A phenylalanine at the end of a helix is the landmark of this site on the C-terminal domain of rat glutathione S-transferase alpha-4. Beside it runs a hydrophobic strip of proline, isoleucine and methionines, bordered by charged residues. The binder is a nanobody. All structures here are computed, and every verdict on binding rests on prediction rather than measurement.

Target sequence: DLKERVRIDMYADGTQDLMMMIIGAPFKAPQEKEESLALAVKRAKNRYFPVFEKILKDHGEAFLVGNQLSWADIQLLEAILMVEEVSAPVLSDFPLLQAFKTRISNIPTIKKFLQPGSQRKPPP

Starting nanobody: EVQLVESGGGLVQPGRSLTLSCAASGFTVSRKVMGWYRQAPGKQRELVAAIRRTITLYADSVKGRFTISRDNAKNSIYLQMNSLRPEDTALYYCAATSLLSNEDYWGQGTQVTVSS

The predicted pose of the binder on its target:
């Protein structure tokens, strides 16, 4: 459905702002760093991850959009991994996202893409 | 032993370009949040750009003109500075930090002077 695809893309793009907040935090004073990281984790848990958990539940498929890997899956995986660097138990309330992380991370082209030193273009 | 060594600074005319380099040793740049700071005389040090994984961040004053990049094979980061202005004159520092620790590593800095 085109409407649902646009919504998924909007939320996936929103995680870019979340990730920028996370990488900017270490350059702040220690208290501001802690506050920014806590806010990022809170937004992930309360705004983004619940939406994606429901999408996976309602969709019932391996991927966010259709039956094939898309850019939205890669963006969500990157957001999950970065938030987990800040708060390891963040997915404790999101079993479908836990499964999603494992499933997408183990796709061979994605493993190569996520390695340090990889180019930033998506896999074909 | 952690080291960050900046290079590429110099004197340039307004509107020209420079590329700064930062070679790291003692850690892997892809495992850190890497960044460029600058400090003009009499001013506070300010973040210019940062990179982690696929995500980059820029100060508003340099967006569209500067580009941070990372070469994991050379264990280095770069700052491509285009359309330079006199207000970009500063000592530019390479920095490395982690999301959870407060251990920061800094280079010695490389001077960029934009003047006619």
């Amino acid at each position: 459905d085109l409407k649902e695809r646009v919504r998924i893309d909007m939320y996936a793009d929103g995680t870019q702002d979340l990730m920028m907040m996370i990488i900017g935090a270490p350059f702040k004073a220690p208290q501001e760093k802690e506050e920014s990281l806590a806010l990022a984790v809170k937004r992930a848990k309360n705004r983004y991850f619940p939406v994606f958990e429901k999408i996976l539940k309602d969709h019932g498929e391996a991927f966010l959009v259709g039956n094939q890997l898309s850019w939205a899956d890669i963006q969500l995986l990157e957001a999950i991994l970065m938030v987990e660097e800040v708060s390891a138990p963040v997915l404790s309330d999101f079993p479908l996202l836990q499964a999603f992380k494992t499933r997408i991370s183990n796709i061979p082209t994605i493993k190569k893409f996520l390695q340090p030193g990889s180019q930033r273009k998506p896999p074909p | 032993e952690v080291q960050l060594v900046e290079s590429g600074g110099g004197l340039v005319q307004p509107g020209r370009s420079l590329t700064l380099s930062c070679a790291a040793s003692g850690f892997t740049v892809s495992r850190k949040v890497m960044g460029w700071y600058r400090q003009a005389p009499g001013k506070q040090r300010e973040l210019v750009a940062a990179i982690r994984r696929t995500i980059t961040l820029y100060a508003d004053s340099v967006k569209g003109r500067f580009t941070i990049s990372r070469d994991n094979a050379k264990n280095s980061i770069y700052l491509q500075m285009n359309s330079l202005r006199p207000e970009d004159t500063a000592l530019y520092y390479c920095a490395a930090t982690s999301l959870l620790s407060n251990e920061d590593y800094w280079g010695q800095g490389t001077q960029v002077t934009v003047s006619s």

Numbering is sequential along each chain and follows no antibody scheme. At the start, binder Val33, Tyr37, Leu47, Ala50 and Thr97 gather around target Phe27. CDR2 covers target Met19, Met20 and Ile23 and pairs two arginines with target Glu85, while the CDR3 backbone hydrogen-bonds to target Lys33. Each mutant applies its swaps to the best design so far and is compared with it.

## Mutant 1

R53Y+S101E is predicted to be damaging. In CDR2, Arg53 forms a salt bridge with target Glu85 and lies against Leu81 and Met82; tyrosine keeps only Met82, although binder Thr54 now reaches target Glu78. In CDR3, Glu101 retains the backbone hydrogen bond to target Lys33. The lost charge pair is a likely cost, but the swaps are not tested separately.

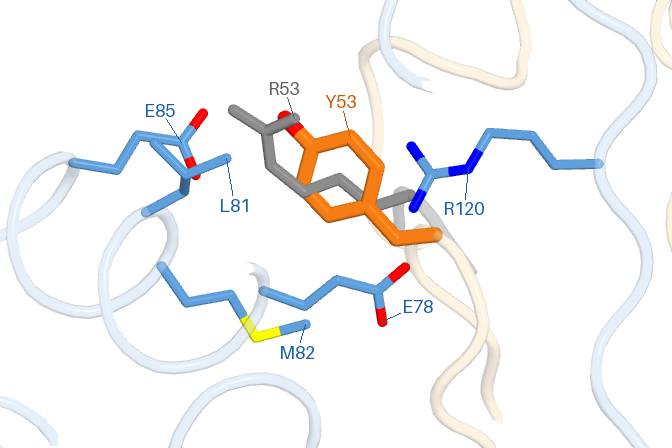
R53Y with target Glu78, Leu81, Met82 and Glu85, showing the old side chain in gray, the new one in orange and target residues in blue. Here and below, any dashes link polar atoms that lie close in one sampled model; the text goes by what most predictions agree on, which may be fewer bonds.

## Mutant 2

The CDR2 pair A50V+I51N is predicted to be severely damaging. Binder Ala50 sits against target Phe27, while binder Ile51 only grazes target Ile23 and Arg120. The mutant cannot be placed reliably, so its contacts offer no explanation. This isoleucine usually faces a nanobody's core, and a polar asparagine there may undermine the loop's support.

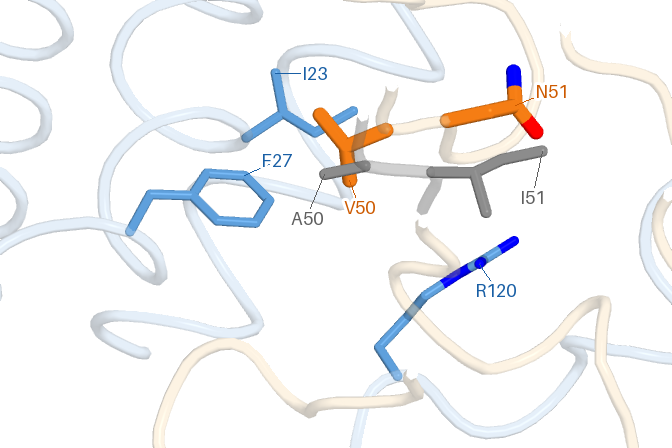
A50V+I51N beside target Ile23, Phe27 and Arg120.

## Mutant 3

R52I+S98F is also predicted to be highly damaging. Arg52 in CDR2 contacts target Ile23 and pairs with Glu85, and Ser98 in CDR3 bonds through its backbone to target Lys33. No dependable binding geometry emerges for the mutant. Isoleucine cannot offer the glutamate a polar partner, and phenylalanine may crowd CDR3; either could be responsible.

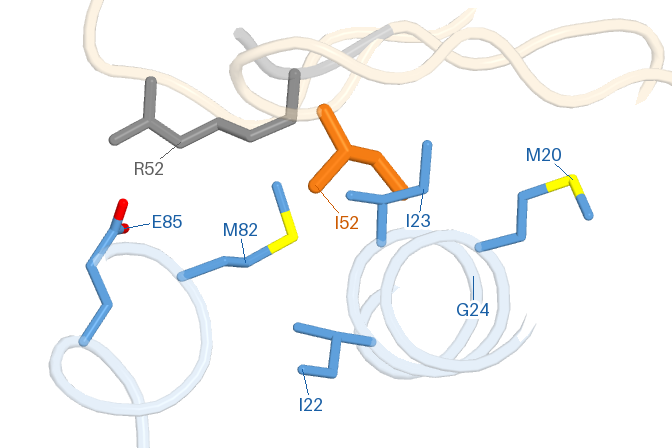
R52I, laid onto the earlier design's pose, with target Ile23, Met82 and Glu85.

## Mutant 4

T54G+D104K is predicted to be advantageous, and both swaps are carried forward. Asp104 in CDR3 has no steady partner, whereas lysine lies along target Phe27 and hydrogen-bonds to the Pro26 backbone. Its chemistry plausibly suits a helix end, offering a hydrocarbon stem to the ring and an amine to exposed carbonyls. In CDR2, Gly54 gives up threonine's contact with target Arg120, and a backbone bond to target Lys33 passes from binder Ser98 to Leu100. Either swap may contribute to the gain.

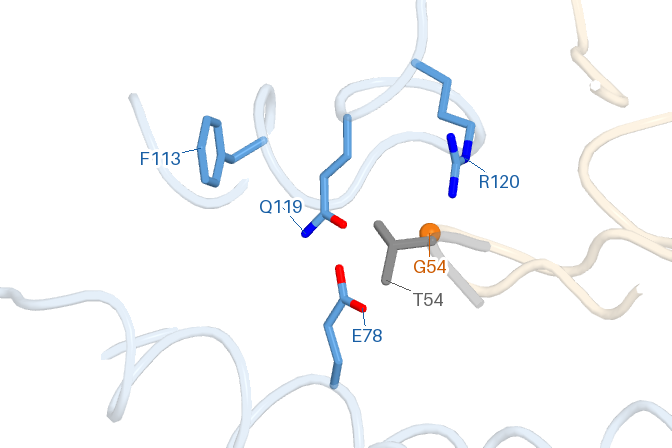
T54G near target Glu78, Phe113, Gln119 and Arg120.

## Mutant 5

I55V+S98G is predicted to be tolerated, with essentially no change, and is not kept. Valine in CDR2 covers the same target Met19, Met20 and Ile23 as isoleucine, suggesting that the extra carbon is dispensable. Binder Ser98 is by now at the margin of the interface, as is its replacement. Binder Arg53 loses contact with target Met82.

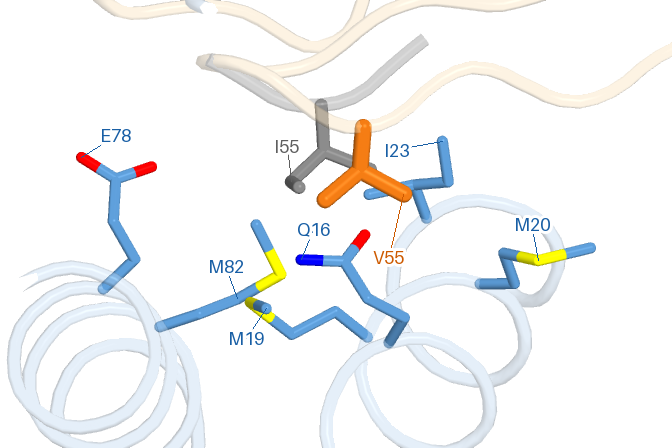
I55V among target Met19, Met20, Ile23 and Met82.

## Mutant 6

Predicted to be advantageous, R52Y+T97A becomes the best design so far. Tyr52 in CDR2 keeps arginine's contacts with target Ile23 and Met82 and replaces the Glu85 salt bridge with packing and a hydrogen bond. A ring tipped with a hydroxyl seems well matched to this boundary between greasy and charged surface. In CDR3, Ala97 touches target Pro26 and Phe27, where threonine in the preceding design reaches only Pro26.

Elsewhere, binder Val33, Arg53 and Arg70 pick up target Pro26, Arg120 and Gln119, respectively. Binder Leu47 and Ala50 leave target Phe27, and binder Asn102 loses its bond to target Lys33. Neither swap can take sole credit.

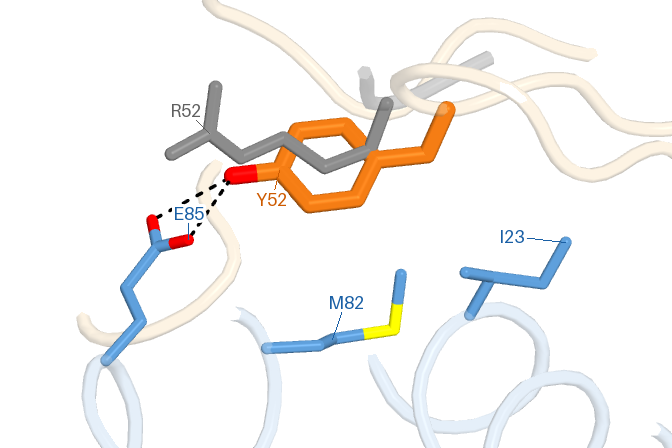
R52Y with target Ile23, Met82 and Glu85.

## Mutant 7

A50V+I55V+S101T is predicted to be advantageous, and all three swaps are adopted. In CDR2, Val50 rests on target Ile23 and Phe27, where alanine merely brushes Ile23. Binder Val55 keeps target Met19 and Ile23 and adds Met82, while Thr101 in CDR3 preserves the backbone bond to target Lys33. A closer fit to the hydrophobic strip is a reasonable reading of the joint result. It also points to I51N as the likelier problem in mutant 2, though the background differs.

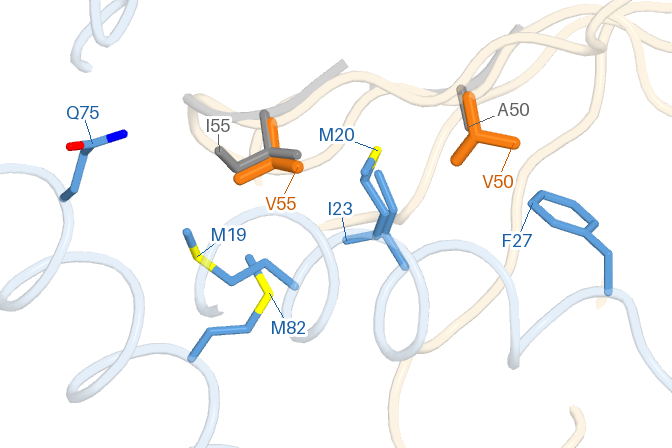
A50V+I55V with target Met19, Ile23, Phe27 and Met82.

## Mutant 8

V50T+L57I+L99F is predicted to be strongly damaging. Threonine at binder position 50 resembles valine in shape, but it loses target Phe27 and scarcely reaches Ile23, which binder Val33 also releases. Ile57 in CDR2 keeps target Met20 and Ile23, and Phe99 in CDR3 keeps target Ile22, Pro26, Glu85 and Lys33. A hydroxyl may be unwelcome on the hydrophobic strip, or the other new shapes may fit less well despite having the same partners.

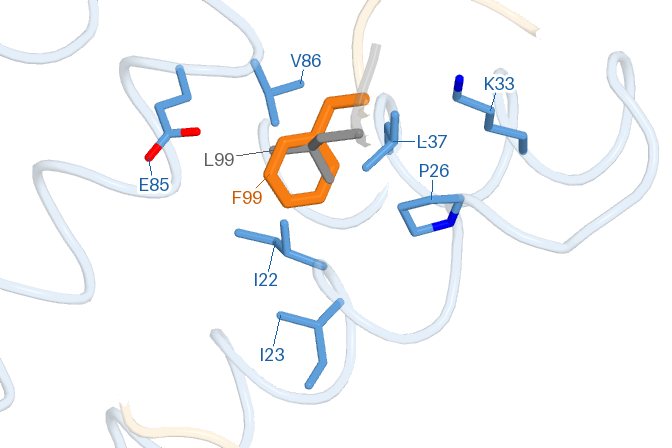
L99F beside target Ile22, Pro26, Lys33 and Glu85.

## Mutant 9

Together, T56W+A96I are predicted to be very damaging. Thr56 in CDR2 hardly meets the target, whereas tryptophan reaches target Trp71, Pro122 and Pro123. Position 96 in CDR3 only skims target Phe27 with either side chain. Binder Val33 loses target Ile23, so the added bulk may buy peripheral contact at the expense of the central fit.

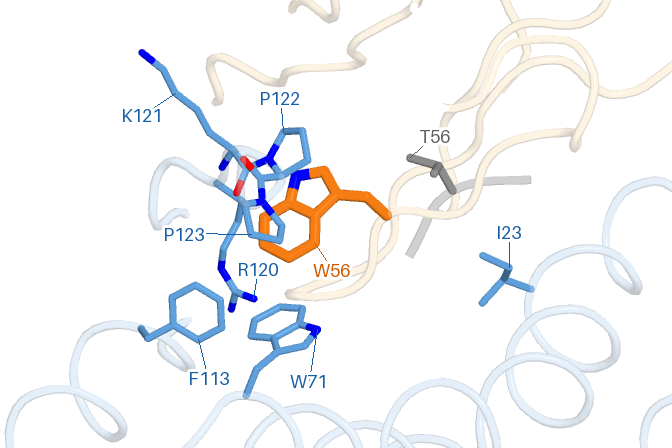
T56W with target Ile23, Trp71, Pro122 and Pro123.

## Mutant 10

G54Q+V55L, at the tip of CDR2, is predicted to be damaging. Glutamine lies against target Phe113 and Arg120, where glycine makes little contact. Leucine keeps target Met19 and Ile23 but loses Met82. The turn may prefer glycine's backbone freedom, or a neighbor that branches close to the backbone, as valine and isoleucine do.

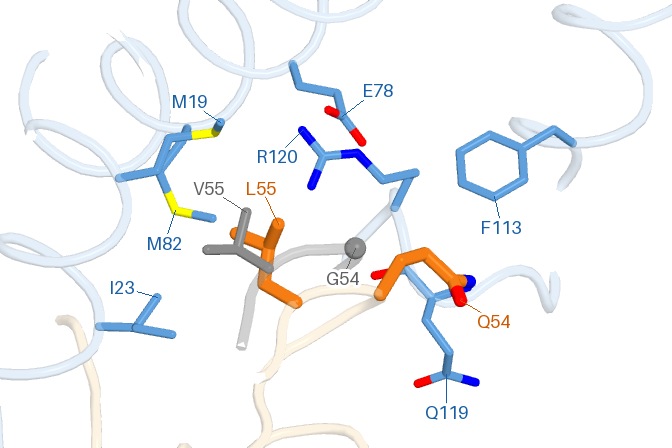
G54Q+V55L near target Met19, Ile23, Met82, Phe113 and Arg120.

## Mutant 11

V33T+G35D+L99G is predicted to be severely damaging, and the model finds no trustworthy placement. Val33 in CDR1 normally spans target Ile23, Pro26 and Phe27, and Leu99 in CDR3 covers target Ile22, Pro26 and Glu85. The swaps make the first more polar and remove the second side chain altogether. Binder Asp35 also introduces a charge where glycine lies near target Phe27. Any of these could spoil the hydrophobic center.

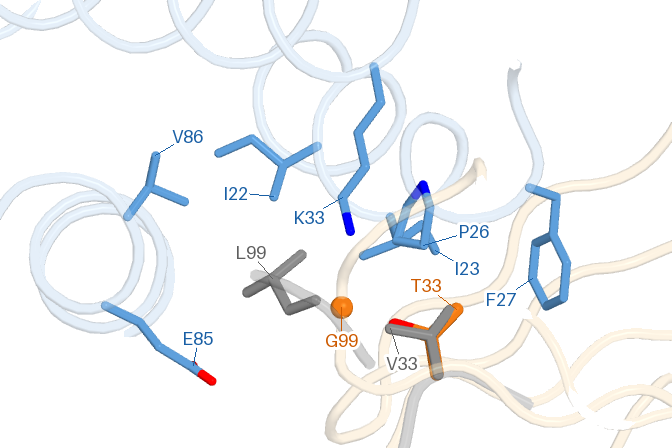
V33T+L99G, laid onto the earlier design's pose, with target Ile22, Ile23, Pro26 and Phe27.

## Mutant 12

The CDR3 combination A97F+S98W+K104W is predicted to be highly damaging. Before the swaps, binder Ala97 fits against target Pro26 and Phe27, binder Ser98 bonds to target Lys33, and binder Lys104 engages target Phe27 and the Lys28 backbone. Afterwards, the binder's position is too uncertain to read contacts. Three large rings probably overfill the space around the helix end, and the lysine's amine is gone too.

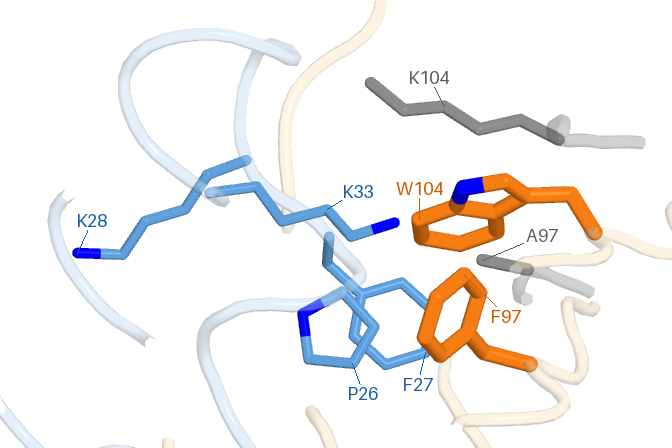
A97F+K104W around target Pro26, Phe27, Lys28 and Lys33.

## Mutant 13

V50A+V55M is predicted to be damaging. Alanine at CDR2 position 50 leaves only glancing contact with target Ile23 and Phe27. Binder Met55 retains valine's partners, target Met19, Ile23 and Met82. The cost could come from thinner packing at 50, from having to order a flexible side chain at 55, or both.

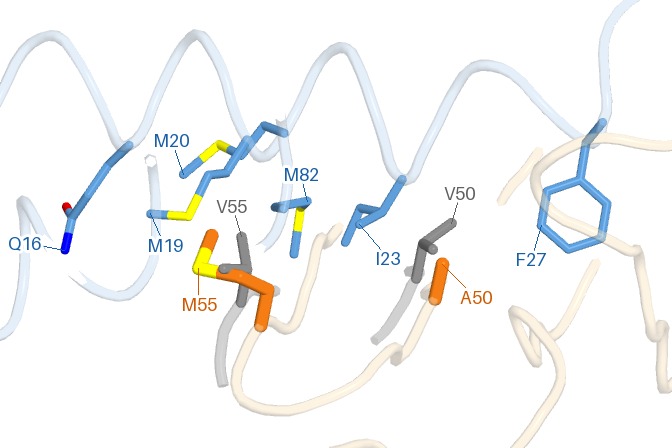
V50A+V55M with target Met19, Ile23, Phe27 and Met82.

## Mutant 14

V50A+A97V+S98G is predicted to be tolerated, roughly matching the best design so far without replacing it. Binder Ala50 loses target Ile23 but here keeps Phe27. In CDR3, Val97 retains target Pro26 and Phe27, and Gly98 retains the backbone bond to target Lys33, which needs no side chain.

Binder Tyr37 and Leu47 gain interactions with target Phe27, perhaps offsetting contacts lost by binder Val33, Ala95 and Asn102. Valine at 50 therefore appears dispensable in some settings.

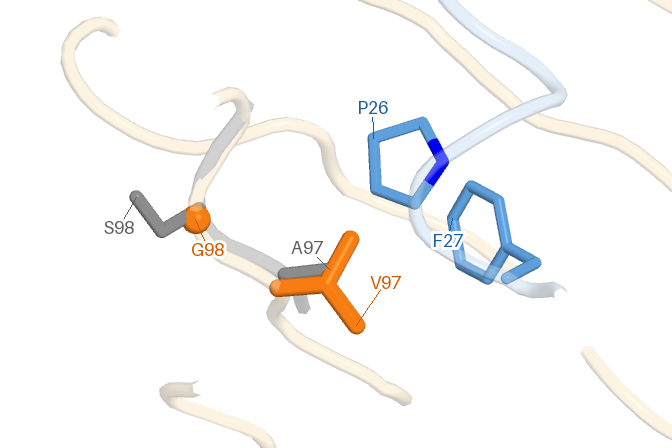
A97V+S98G beside target Pro26 and Phe27.

## Mutant 15

G54S+A97T+K104D is predicted to be strongly damaging. Ser54 in CDR2 gains a hydrogen bond to target Glu78, and Thr97 in CDR3 keeps target Pro26 and Phe27. Binder Asp104, however, loses the bond to the target Lys28 backbone and most contact with Phe27, while binder Val33 leaves target Ile23. Aspartate cannot donate a hydrogen bond to a carbonyl, an explanation consistent with mutant 4, although position 54 changes in both.

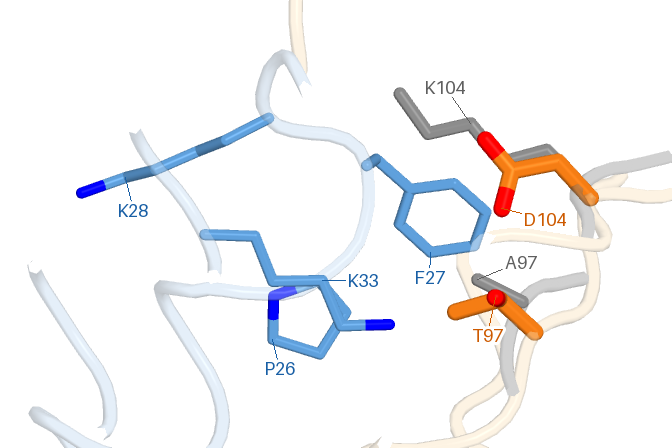
A97T+K104D with target Pro26, Phe27, Lys28 and Lys33.

## Mutant 16

For M34E+R53Q+L99W, the predicted effect is very damaging. Gln53 in CDR2 loses the salt bridge to target Glu85, and Trp99 in CDR3 trades that glutamate for target Leu37 and Met82. Binder Tyr52 also lets go of it. Binder Arg31 takes over the pairing, but close to the like charges of target Arg120 and Lys121. Position 34 in CDR1 has little target contact either way; it usually faces inward, so glutamate may also strain the fold.

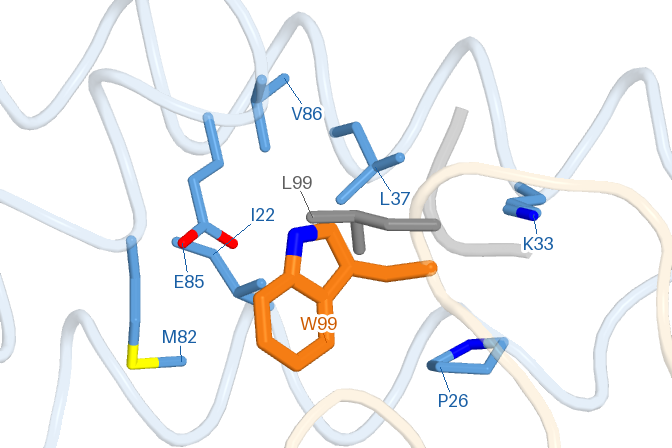
L99W among target Ile22, Pro26, Leu37, Met82 and Glu85.

## Mutant 17

A97L+L100I+N102D, all in CDR3, is predicted to be severely damaging. Binder Ile100 gains firmer contact with target Val86, but binder Leu97 loses target Phe27 and binder Asp102 loses target Pro30. The nanobody shifts: its Val33 leaves target Ile23 and Pro26, and its Tyr37 leaves target Phe27, even as its Arg31 and Leu47 find new partners. Leucine may be too large for position 97, though that swap is not isolated.

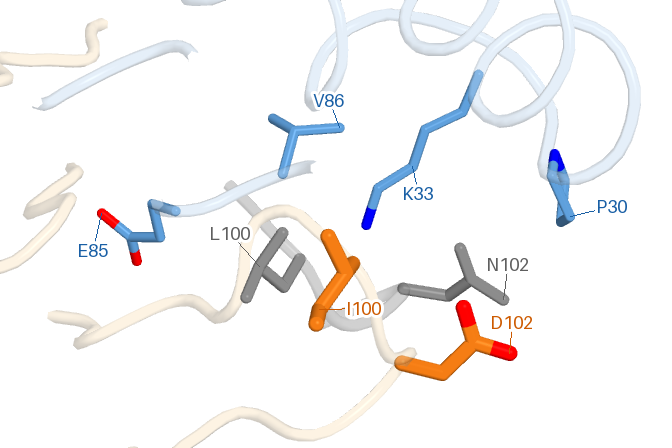
L100I+N102D near target Pro30, Lys33, Glu85 and Val86.

## The resulting design

The best design overall is mutant 7, which carries A50V+R52Y+T54G+I55V+T97A+S101T+D104K relative to the start. Together these swaps are predicted to be highly advantageous, and the interface is modelled with confidence.

Final nanobody: EVQLVESGGGLVQPGRSLTLSCAASGFTVSRKVMGWYRQAPGKQRELVAVIYRGVTLYADSVKGRFTISRDNAKNSIYLQMNSLRPEDTALYYCAAASLLTNEKYWGQGTQVTVSS

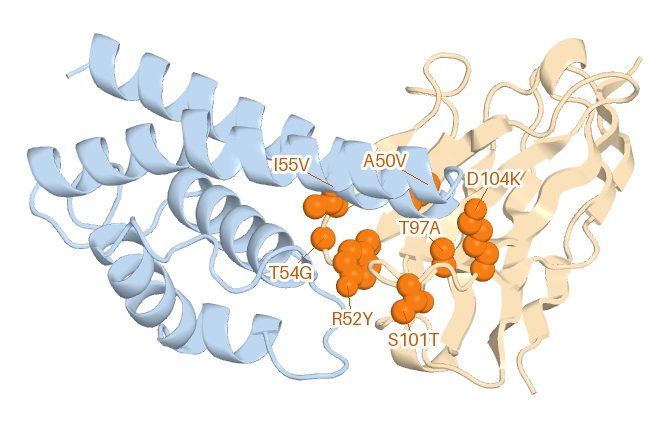
The whole final complex, with the target in pale blue, the binder in pale orange and side chains that differ from the start as orange spheres.

## What this target wants

The predictions favor close hydrophobic coverage of target Ile23, Pro26 and Phe27. Binder Val33, Tyr37 and Val50 supply it, along with a small residue at 97, either alanine or valine. Binder Val55 and Leu57 extend the coverage to the target's methionines, and binder Leu99 reaches target Ile22.

At the rim, they favor binder Tyr52 and Arg53 as partners for target Glu85, binder Lys104 against target Phe27 and the nearby backbone, and glycine at binder position 54. Target Lys33 is held by the CDR3 backbone, leaving room for serine or glycine at binder position 98 and serine or threonine at 101.

The predictions disfavor bulky replacements at binder positions 56 and 96 to 99, longer chains at 55, an acid at 104, and polar or charged swaps at 33 to 35, 50 and 51. Extra peripheral contacts do not appear to compensate for a loosened hold on target Ile23. Because every mutant combines swaps, each of these preferences remains an inference.